# Designing a three-helix binder around an exposed tryptophan

The most distinctive residue of this site is a tryptophan on one of the target's helices, a broad aromatic surface among smaller nonpolar and polar neighbors. The target is a C_GCAxxG_C_C family protein from Flavobacteriales, and the sequence shown may be one domain of it. The binder is a 71-residue minibinder whose first two helices make most of the starting contacts, with the third adding a few at the edge. All the structures here, and every effect on binding, are computed predictions, not laboratory measurements.

Target sequence: MPISCASEVVKNMGGNDEEVIMASGFAGGLGLSGNACGALSAAIWMNSLRWLKNHDAKSSYTNPLATNTLKTFNEQTECEISCKKITGSCFNSIKDHAEFIKYGGCKRLMTVLAESSV

Starting binder sequence: GLTEPQKQFKEYFEEAKEFLKKNPKMSLEWMRAMYHALYVAAKYYGIEELEDEAMEEFDRYSEKIEEEAKN

The predicted pose of the binder on its target:
């Protein structure tokens, strides 16, 4: 499986293989659309998945880890959510995105998101 | 009026919904988790309309999960 921002975040958060594979779909601004940040989507999704395993429906209306992740993301990106605007690129393929990540693209963003989410 | 981060989040919310519709392989639990994440995010950005929408979807998927468990 090619490397992606989303799958690396979930992997670093301790996600299992199935969760890592599913998260890869968020990459490149939600399926390479250049839109919403896939790393953010993966992080808040994984936070909620783990939260819901440990809390019943009545307790699920709050998740302090997701709030912290959103705060950290906005501090890092100066409130920019769009992958295209954050990276300056709209990736044409999974391969192009994988190369971007392989050579250090979004590395700090991915690191702070994974760390804020645990 | 909405702030610039709020406008961007509204776009994100709609894009996330479309992404979820196009990925039918996601389990009901994974769909529910994403709508919970969207609920928390909508609350963080202070967009009550989206907060309510995400909670409604979260509840709907919770009901689907309960129904599936009975079968």
């Amino acid at each position: 499986m090619p490397i992606s921002c989303a799958s690396e975040v979930v992997k670093n958060m301790g996600g299992n293989d199935e969760e890592v594979i599913m998260a890869s779909g968020f990459a490149g601004g939600l399926g390479l659309s250049g839109n919403a940040c896939g790393a953010l989507s993966a992080a808040i999704w994984m936070n909620s998945l783990r939260w819901l395993k440990n809390h019943d429906a009545k307790s699920s209306y709050t998740n302090p880890l997701a709030t912290n992740t959103l705060k950290t993301f906005n501090e890092q990106t100066e409130c920019e959510i769009s992958c295209k605007k954050i990276t300056g690129s709209c990736f044409n393929s999974i391969k192009d995105h994988a190369e971007f990540i392989k050579y250090g693209g979004c590395k700090r963003l991915m690191t702070v998101l994974a760390e804020s989410s645990v | 009026g909405l702030t610039e981060p709020q406008k961007q989040f509204k776009e994100y919310f709609e894009e996330a919904k479309e992404f979820l519709k196009k990925n039918p392989k996601m389990s009901l639990e994974w769909m529910r988790a994403m709508y919970h994440a969207l609920y928390v995010a909508a609350k963080y950005y202070g967009i009550e309309e989206l907060e309510d929408e995400a909670m409604e979807e979260f509840d709907r998927y919770s009901e689907k999960i309960e129904e599936e468990a009975k079968n």

The tryptophan is the target's Trp45. In the starting model, the binder's Trp30 and Met34 both lie against it. Each mutant below is built on the running best and compared with it.

## 1. Mutations at positions 16 and 55

The mutant combines A16I on helix 1 with M55K on helix 3. In terms of binding, the pair is a predicted improvement over the running best, and both mutations are kept. Ala16 hardly reaches the target's Leu30, whereas Ile16 rests firmly against it. Met55 has no lasting contact, while Lys55 lies along the target's Tyr61. The larger nonpolar side chain at 16 probably suits Leu30, but the two effects cannot be separated.

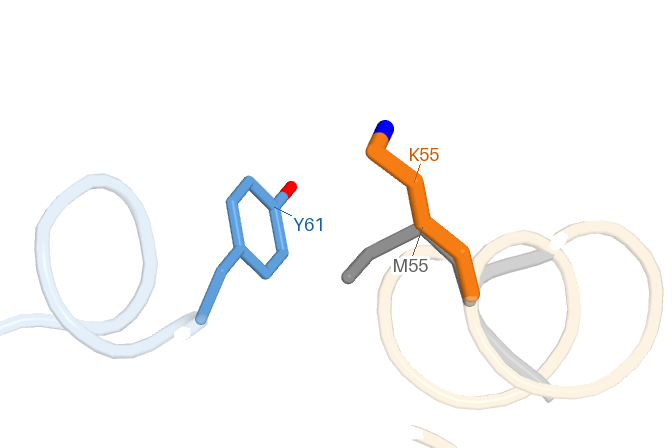
Close-up of M55K, with the old side chain in gray, the new one in orange and the target's Tyr61 in blue. The close-ups each come from a single predicted structure, whose polar contacts are dashed; some don't hold up in repeat predictions, and the text doesn't count them.

## 2. Mutations at positions 32 and 34

R32D and M34Q both fall on helix 2. The predicted outcome of the pair is a large loss of binding to the target, so the running best stands. Arg32 touches the target's Leu52, and Met34 covers the target's Phe26 and Trp45. With both replaced, the model no longer places the binder reliably, so there are no new contacts to read. Polar Gln34 is probably a poor partner for two aromatic rings, though Asp32 may contribute as well.

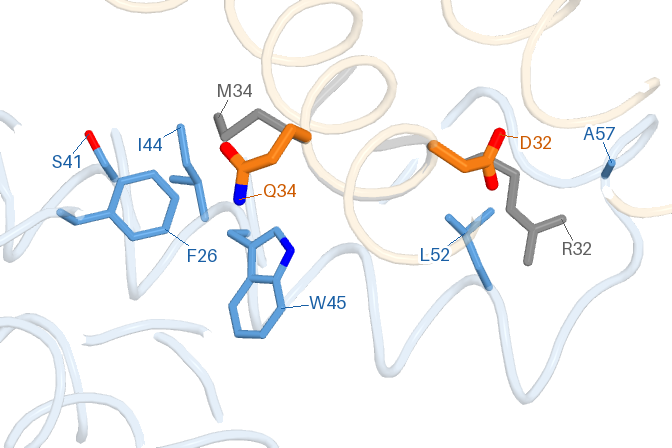
Close-up of M34Q and R32D, laid onto the earlier design's pose, with the target's Phe26, Ser41, Ile44, Trp45, Leu52 and Ala57.

## 3. Mutations at positions 9, 19, 34 and 58

This mutant carries F9V, F19Y, M34L and F58Y. Once the four-mutation variant is adopted, the binder is predicted to bind the target more loosely, and it is set aside. Phe9 barely meets the target's Ile81, and Val9 loses even that. Tyr19 keeps Phe19's contacts with the target's Gly25, Phe26 and Leu30 and adds a hydrogen bond to the backbone of Gly25. Tyr58 likewise keeps its contacts with Leu52, Ala57 and Tyr61 and bonds to the backbone of Ala57. Leu34 holds Trp45 but lets go of Phe26, which may be part of the cost.

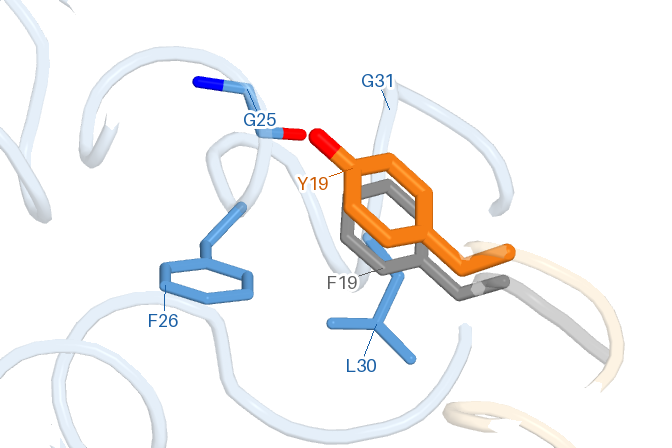
Close-up of F19Y, with the target's Gly25, Phe26, Leu30 and Gly31.

## 4. Mutations at positions 44 and 58

Y44R on helix 2 and F58R on helix 3 each replace an aromatic ring with a positive charge. For binding to the target, the pair is predicted to be very harmful, and the running best is unchanged. Tyr44 covers the target's Thr67, Leu70 and Lys71, and Phe58 covers Leu52, Ala57 and Tyr61. The model gives no trustworthy placement for the mutant. Arg44 would sit where the target already has a positive charge, Lys71, which plausibly counts against it.

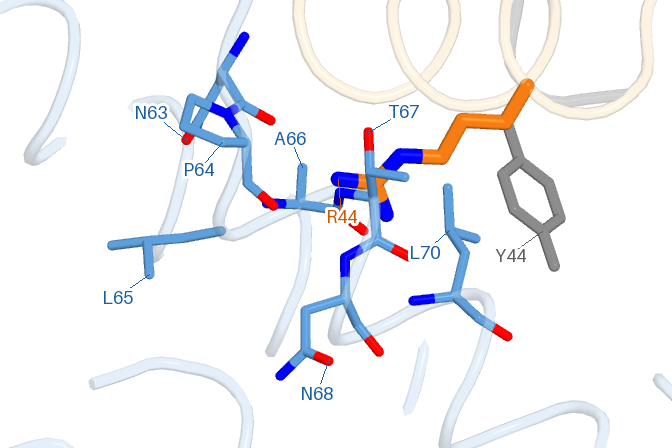
Close-up of Y44R, laid onto the earlier design's pose, with the target's Asn63, Pro64, Leu65, Ala66, Thr67, Asn68 and Leu70.

## 5. Mutations at positions 9 and 41

This mutant joins F9V to A41N on helix 2. After the two mutations, the binder is predicted to show a large loss in affinity relative to the running best, which stays in place. Ala41 nestles against the target's Leu70. Asn41 makes only fleeting contact with Ile44, Ala66 and Leu70, perhaps because a polar side chain fits poorly among nonpolar ones. Val9 again finds no firm partner. On helix 1, Pro5 loses the target's Cys79, and Gln8 loses its contact with Glu80 and its hydrogen bond to the backbone of Ile81.

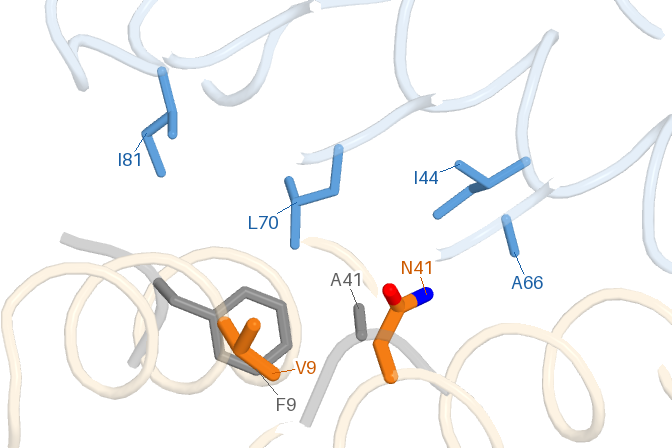
Close-up of A41N and F9V, with the target's Ile44, Ala66, Leu70 and Ile81.

## 6. Mutations at positions 30 and 36

W30Y and H36N change two helix 2 residues at the center of the interface. In terms of binding, the pair is predicted to be neither a gain nor a loss relative to the running best, and it is not adopted. Trp30 covers the target's Met22, Phe26 and Trp45 and bonds to the backbone of Met22. Tyr30 gives up Phe26 and that bond, but gains a hydrogen bond to Glu18 and contacts with Glu19 and Leu49. Asn36 keeps His36's hydrogen bonds to Ser48 and the backbone of Ser60 and adds one to Asn63, while losing contact with Trp51 and Leu52. The gains and losses appear to offset each other.

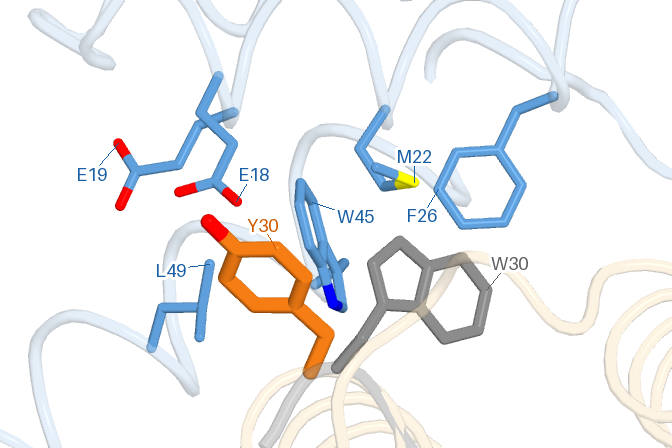
Close-up of W30Y, with the target's Glu18, Glu19, Met22, Phe26, Trp45 and Leu49.

## 7. Mutations at positions 12 and 19

Y12F and F19K both lie on helix 1. The predicted outcome of the pair is no real change in binding to the target, and the running best stays. Tyr12 touches the target's Ala36 and Ile81 and hydrogen-bonds to Ser41. Phe12 loses that bond but spreads its contacts to Leu40, Ser41 and Ile44. Lys19 gives up Gly25, yet still covers Phe26 and Leu30 and bonds to the backbone of Gly28. The long carbon chain of lysine probably lets it stand in for part of the ring.

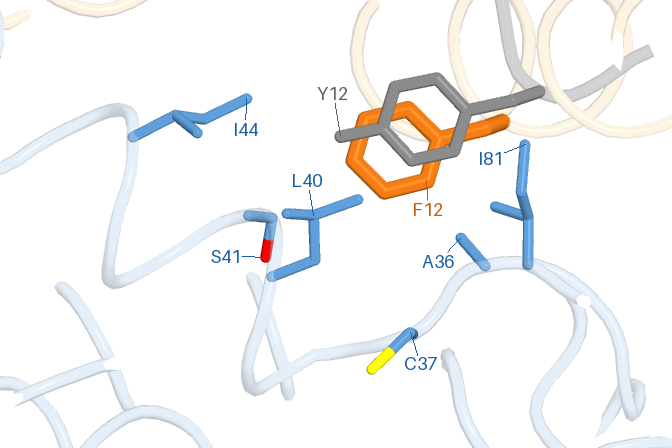
Close-up of Y12F, with the target's Ala36, Cys37, Leu40, Ser41, Ile44 and Ile81.

## 8. Mutations at positions 15 and 55

This mutant pairs E15Y on helix 1 with K55M, which restores the starting residue on helix 3. Once the variant is adopted, the binder is predicted to bind the target as before, so nothing is carried forward. Glu15 touches the target's Asn35 and hydrogen-bonds to the backbone of Ala36. Tyr15 keeps Asn35 but loses the bond. Met55 still lies against Tyr61, just as Lys55 does. Much of the local contact survives, which fits the unchanged prediction.

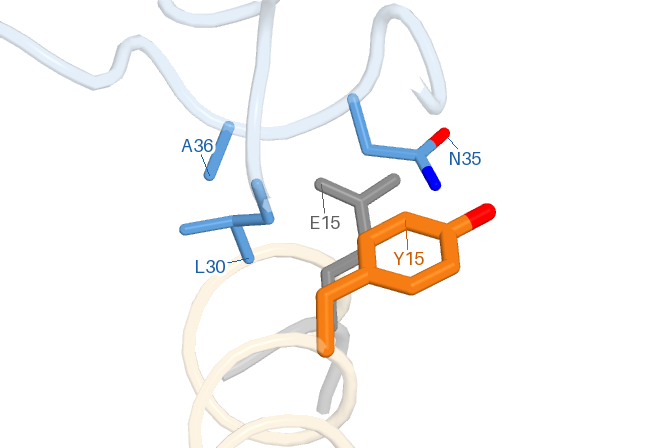
Close-up of E15Y, with the target's Leu30, Asn35 and Ala36.

## 9. Mutations at positions 36 and 40

H36K and V40H sit one turn apart on helix 2. For binding to the target, the pair is predicted to be very harmful, and the running best is kept. His36 hydrogen-bonds to the target's Ser48 and the backbone of Ser60 and touches Trp51 and Leu52. Val40 rests on Ala66. The mutant has no reliable modelled placement, so the contacts cannot show which change matters more. One plausible factor is that polar His40 suits Ala66 less well than valine does.

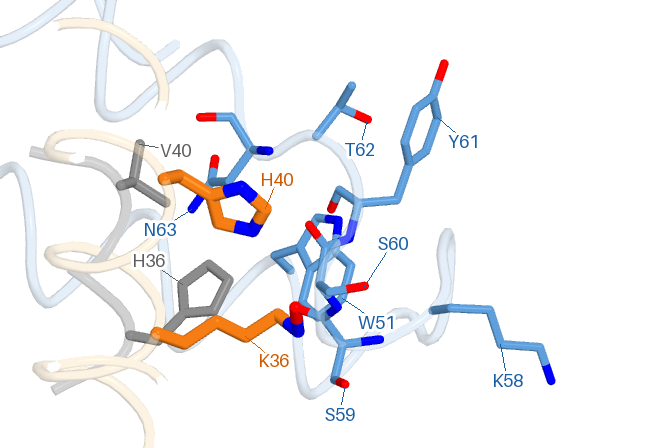
Close-up of H36K and V40H, with the target's Trp51, Lys58, Ser59, Ser60, Tyr61, Thr62 and Asn63.

## 10. Mutations at positions 15 and 30

E15D shortens an acid on helix 1, and W30F shrinks the aromatic residue on helix 2. After the two mutations, the binder is predicted to show a gain in affinity over the running best, and both are adopted. Asp15 keeps Glu15's contact with the target's Asn35 and its hydrogen bond to the backbone of Ala36. Phe30 still covers Met22, Phe26 and Trp45, but loses the side chain's bond to the backbone of Met22. The mutated residues themselves do not explain the gain. Elsewhere, Tyr12 and Met34 newly reach Ile44, which may help.

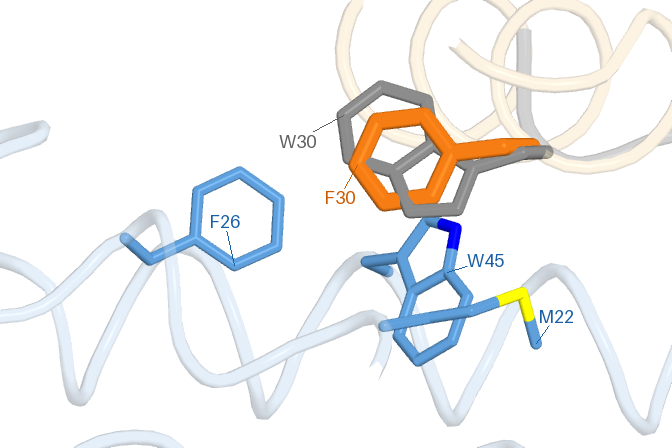
Close-up of W30F, with the target's Met22, Phe26 and Trp45.

## 11. Mutations at positions 8 and 30

Q8D changes helix 1, and F30L removes the ring at position 30. In terms of binding, the pair is a predicted step backward from the running best, and it is dropped. Gln8 hydrogen-bonds to the backbone of the target's Cys79 and Ile81 and touches Glu80. Asp8 loses all of this and puts a negative charge near the negative Glu80, a likely source of repulsion. Leu30 keeps Met22 and Trp45 and gains Leu49, but no longer reaches Phe26.

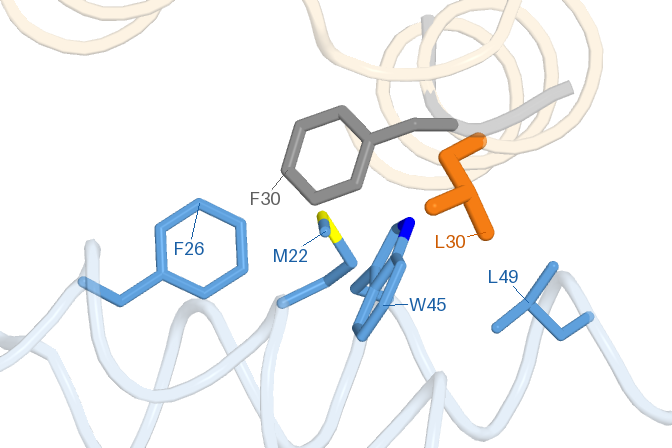
Close-up of F30L, with the target's Met22, Phe26, Trp45 and Leu49.

## 12. Mutations at positions 19, 33, 39 and 40

The mutant carries F19A, A33M, Y39F and V40I. The predicted outcome of the four together is a large loss of binding to the target, and the running best remains. Ala19 keeps the target's Leu30 but loses Gly25 and Phe26. Met33 extends Ala33's contact with Leu49 to Trp45 and Leu52, Phe39 gains Tyr61, and Ile40 touches Thr62 and Asn63. Three of the four residues thus gain contacts, so the small size of Ala19 is a reasonable suspect, though not an isolated one.

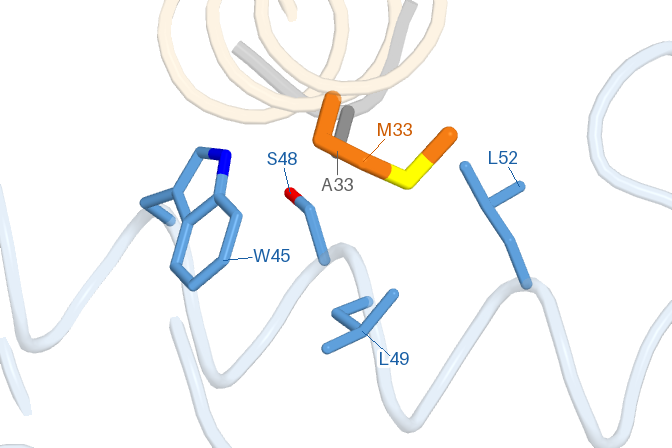
Close-up of A33M, with the target's Trp45, Ser48, Leu49 and Leu52.

## 13. Mutations at positions 8, 30, 32 and 36

This mutant combines Q8K, F30W, R32Q and H36N. Once the variant is adopted, the binder is predicted to bind the target more tightly, and all four mutations are carried forward. Lys8 trades Gln8's hydrogen bonds for a salt bridge with the target's Glu80, although Lys85 is a like charge nearby. Trp30 regains the bond to the backbone of Met22 while still covering Met22, Phe26 and Trp45. Gln32 keeps Arg32's contact with Leu52. Asn36 loses Trp51 and Leu52 but adds a hydrogen bond to Asn63. The opposite charges of Lys8 and Glu80 probably help, but the credit belongs to the group.

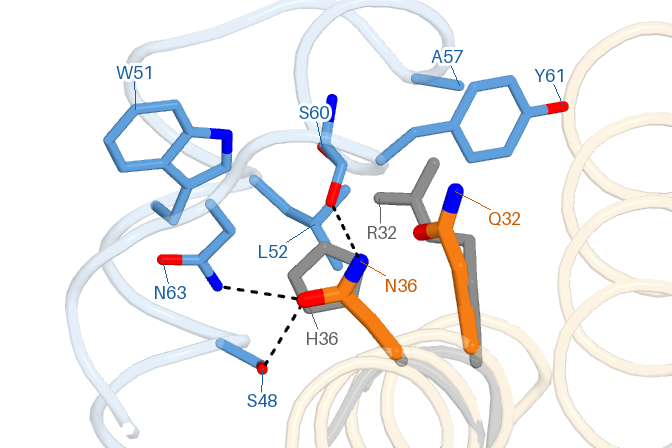
Close-up of H36N and R32Q, with the target's Ser48, Trp51, Leu52, Ala57, Ser60, Tyr61 and Asn63.

## 14. Mutations at positions 15 and 30

D15E restores the longer acid on helix 1, and W30D puts a small acid at position 30. For binding to the target, the pair is predicted to be harmful, and the running best is unchanged. Glu15 keeps the target's Asn35 and the bond to the backbone of Ala36. Asp30 holds only Trp45, losing Met22 and Phe26. A short, charged side chain is probably a weak substitute for a large ring on this nonpolar surface.

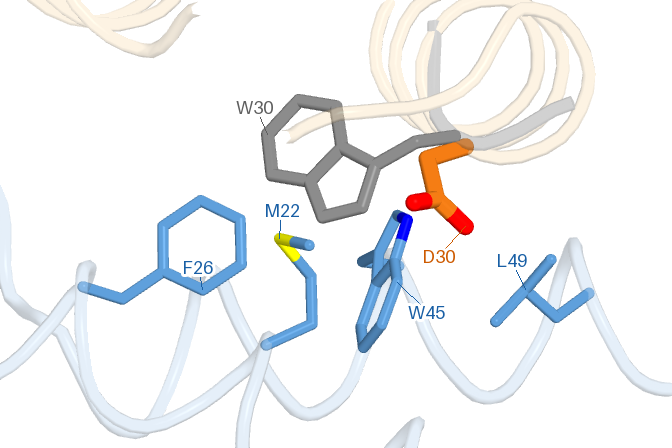
Close-up of W30D, with the target's Met22, Phe26, Trp45 and Leu49.

## 15. Mutations at positions 15 and 37

D15E appears again, now with A37P in the middle of helix 2. After the two mutations, the binder is predicted to show a large loss in affinity relative to the running best, which is retained. Ala37 touches the target's Ile44, and its backbone hydrogen-bonds to Ser48. The mutant cannot be placed with any certainty. Proline tends to disrupt helices, so Pro37 is the likelier cause, especially as earlier designs accommodate Glu15.

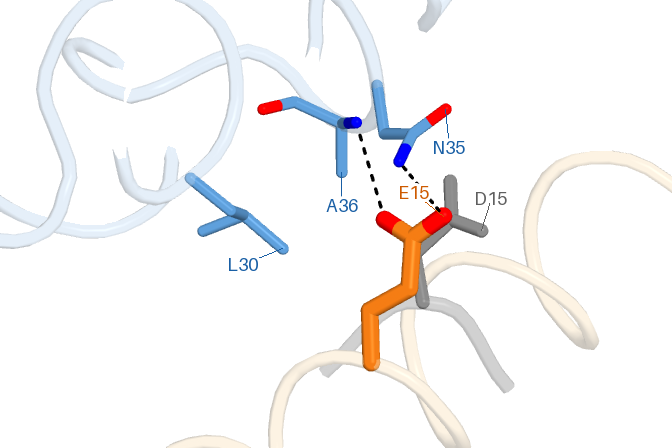
Close-up of D15E, with the target's Leu30, Asn35 and Ala36.

## 16. Mutations at positions 19 and 40

F19S trims helix 1, while V40W enlarges helix 2. In terms of binding, the pair is predicted to be a large step backward from the running best, and it is rejected. Ser19 loses every lasting contact that Phe19 makes with the target's Gly25, Phe26 and Leu30. Trp40 keeps Asn63 and Ala66, adds Tyr61 and Pro64, and bonds to the backbone of Ser60. These added contacts do not rescue the prediction, perhaps because small, polar Ser19 leaves Phe26 and Leu30 uncovered on that side.

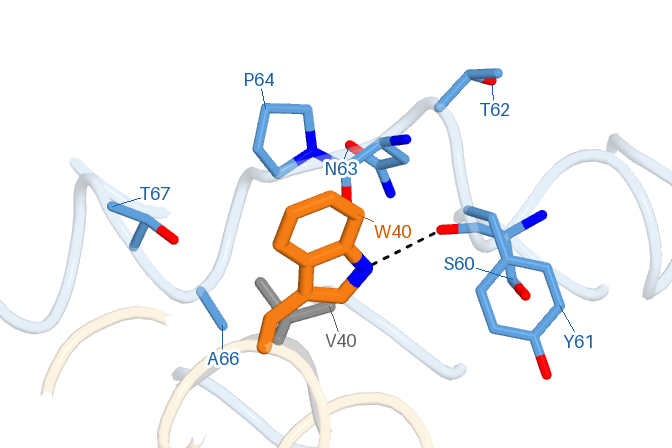
Close-up of V40W, with the target's Ser60, Tyr61, Thr62, Asn63, Pro64, Ala66 and Thr67.

## 17. Mutations at positions 40 and 55

V40I is a modest enlargement on helix 2, and K55V shortens a helix 3 side chain. The predicted outcome of the pair is a loss of binding to the target, so the running best stands. Ile40 keeps the target's Ala66 but loses Asn63. Val55 only grazes Tyr61, probably because it is shorter than lysine. Trp30 also loses Phe26 and its bond to the backbone of Met22, so the damage is not confined to the mutated sites.

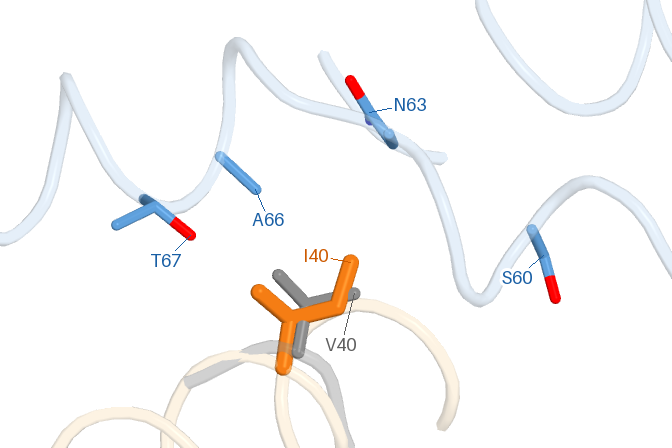
Close-up of V40I, with the target's Ser60, Asn63, Ala66 and Thr67.

## 18. Mutations at positions 15 and 58

D15L removes a charge from helix 1, and F58S removes a ring from helix 3. Once the variant is adopted, the binder is predicted to bind the target much more loosely, and the running best is kept. Leu15 still touches the target's Asn35 but loses Ala36 and the hydrogen bond to its backbone. Ser58 abandons Leu52, Ala57, Ser60 and Tyr61 altogether. A small polar residue probably cannot cover the patch that Phe58 fills, though Leu15 may share the blame.

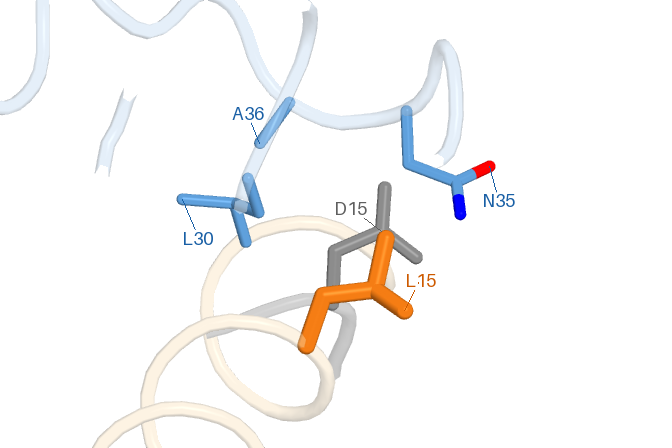
Close-up of D15L, with the target's Leu30, Asn35 and Ala36.

## 19. Mutations at positions 5, 12, 30 and 44

The mutant carries P5Y, Y12H, W30F and Y44R. For binding to the target, the four together are predicted to be very harmful, and the running best is unchanged. Pro5 touches the target's Cys79. Tyr12 covers Ala36, Leu40, Ile44 and Ile81 and bonds to Ser41, while Tyr44 covers Thr67, Leu70 and Lys71. No dependable pose emerges for the mutant. Phe30 sits well in an earlier running best, so it is a less likely culprit than Arg44, whose charge matches that of nearby Lys71.

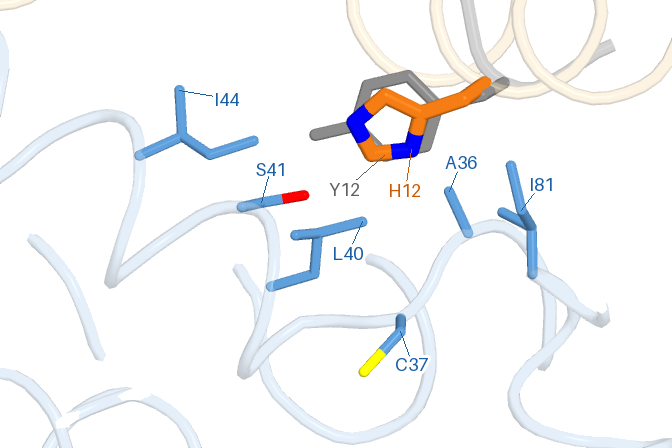
Close-up of Y12H, with the target's Ala36, Cys37, Leu40, Ser41, Ile44 and Ile81.

## The best design and what this target wants

The overall best is the mutant from section 13, predicted to bind far better than the starting design. It differs from the start by Q8K, E15D, A16I, R32Q, H36N and M55K; position 30 ends as the original tryptophan.

Final binder sequence: GLTEPQKKFKEYFEDIKEFLKKNPKMSLEWMQAMYNALYVAAKYYGIEELEDEAKEEFDRYSEKIEEEAKN

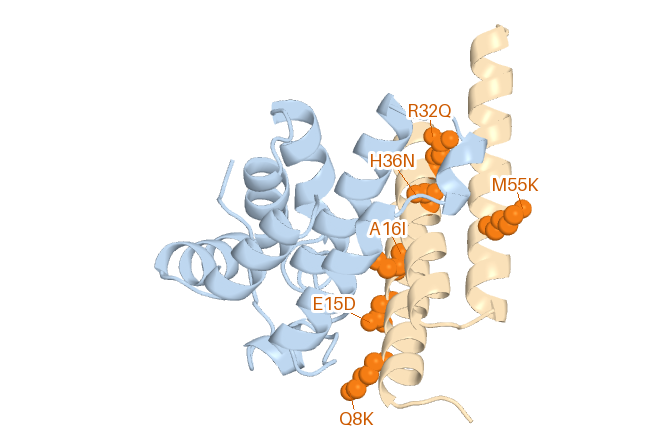
The whole final complex, with the target in pale blue, the binder in pale orange and the side chains that differ from the start as orange spheres.

The predictions favor a binder that covers the target's nonpolar surface with large side chains and places a few polar groups around it. Position 30 favors an aromatic residue over Met22, Phe26 and Trp45: tryptophan and phenylalanine both appear in running bests, tyrosine is neutral in its pairing, and leucine and aspartate appear only in losses. Met34 is best left alone, since both its replacements come with losses. Position 19 needs reach over Phe26 and Leu30. Phenylalanine serves well and lysine is tolerated, but alanine and serine accompany large losses. Phe58 and Tyr44 are also worth keeping, and arginine is a poor prospect at either.

Small nonpolar residues suit the middle of helix 2, where Ala37, Val40 and Ala41 sit close to the target. Proline at 37, asparagine at 41 and every replacement tried at 40 come with losses, though always alongside other mutations.

At the rim, position 8 favors a positive charge facing Glu80 and disfavors a negative one. Position 15 accepts either acid, both of which bond to the backbone of Ala36. Asn36 suits the polar group formed by Ser48, Ser60 and Asn63. Position 55 favors a side chain long enough to lie along Tyr61, whether lysine or methionine. Because every mutant changes at least two residues, these preferences are best treated as hypotheses for single-mutation tests.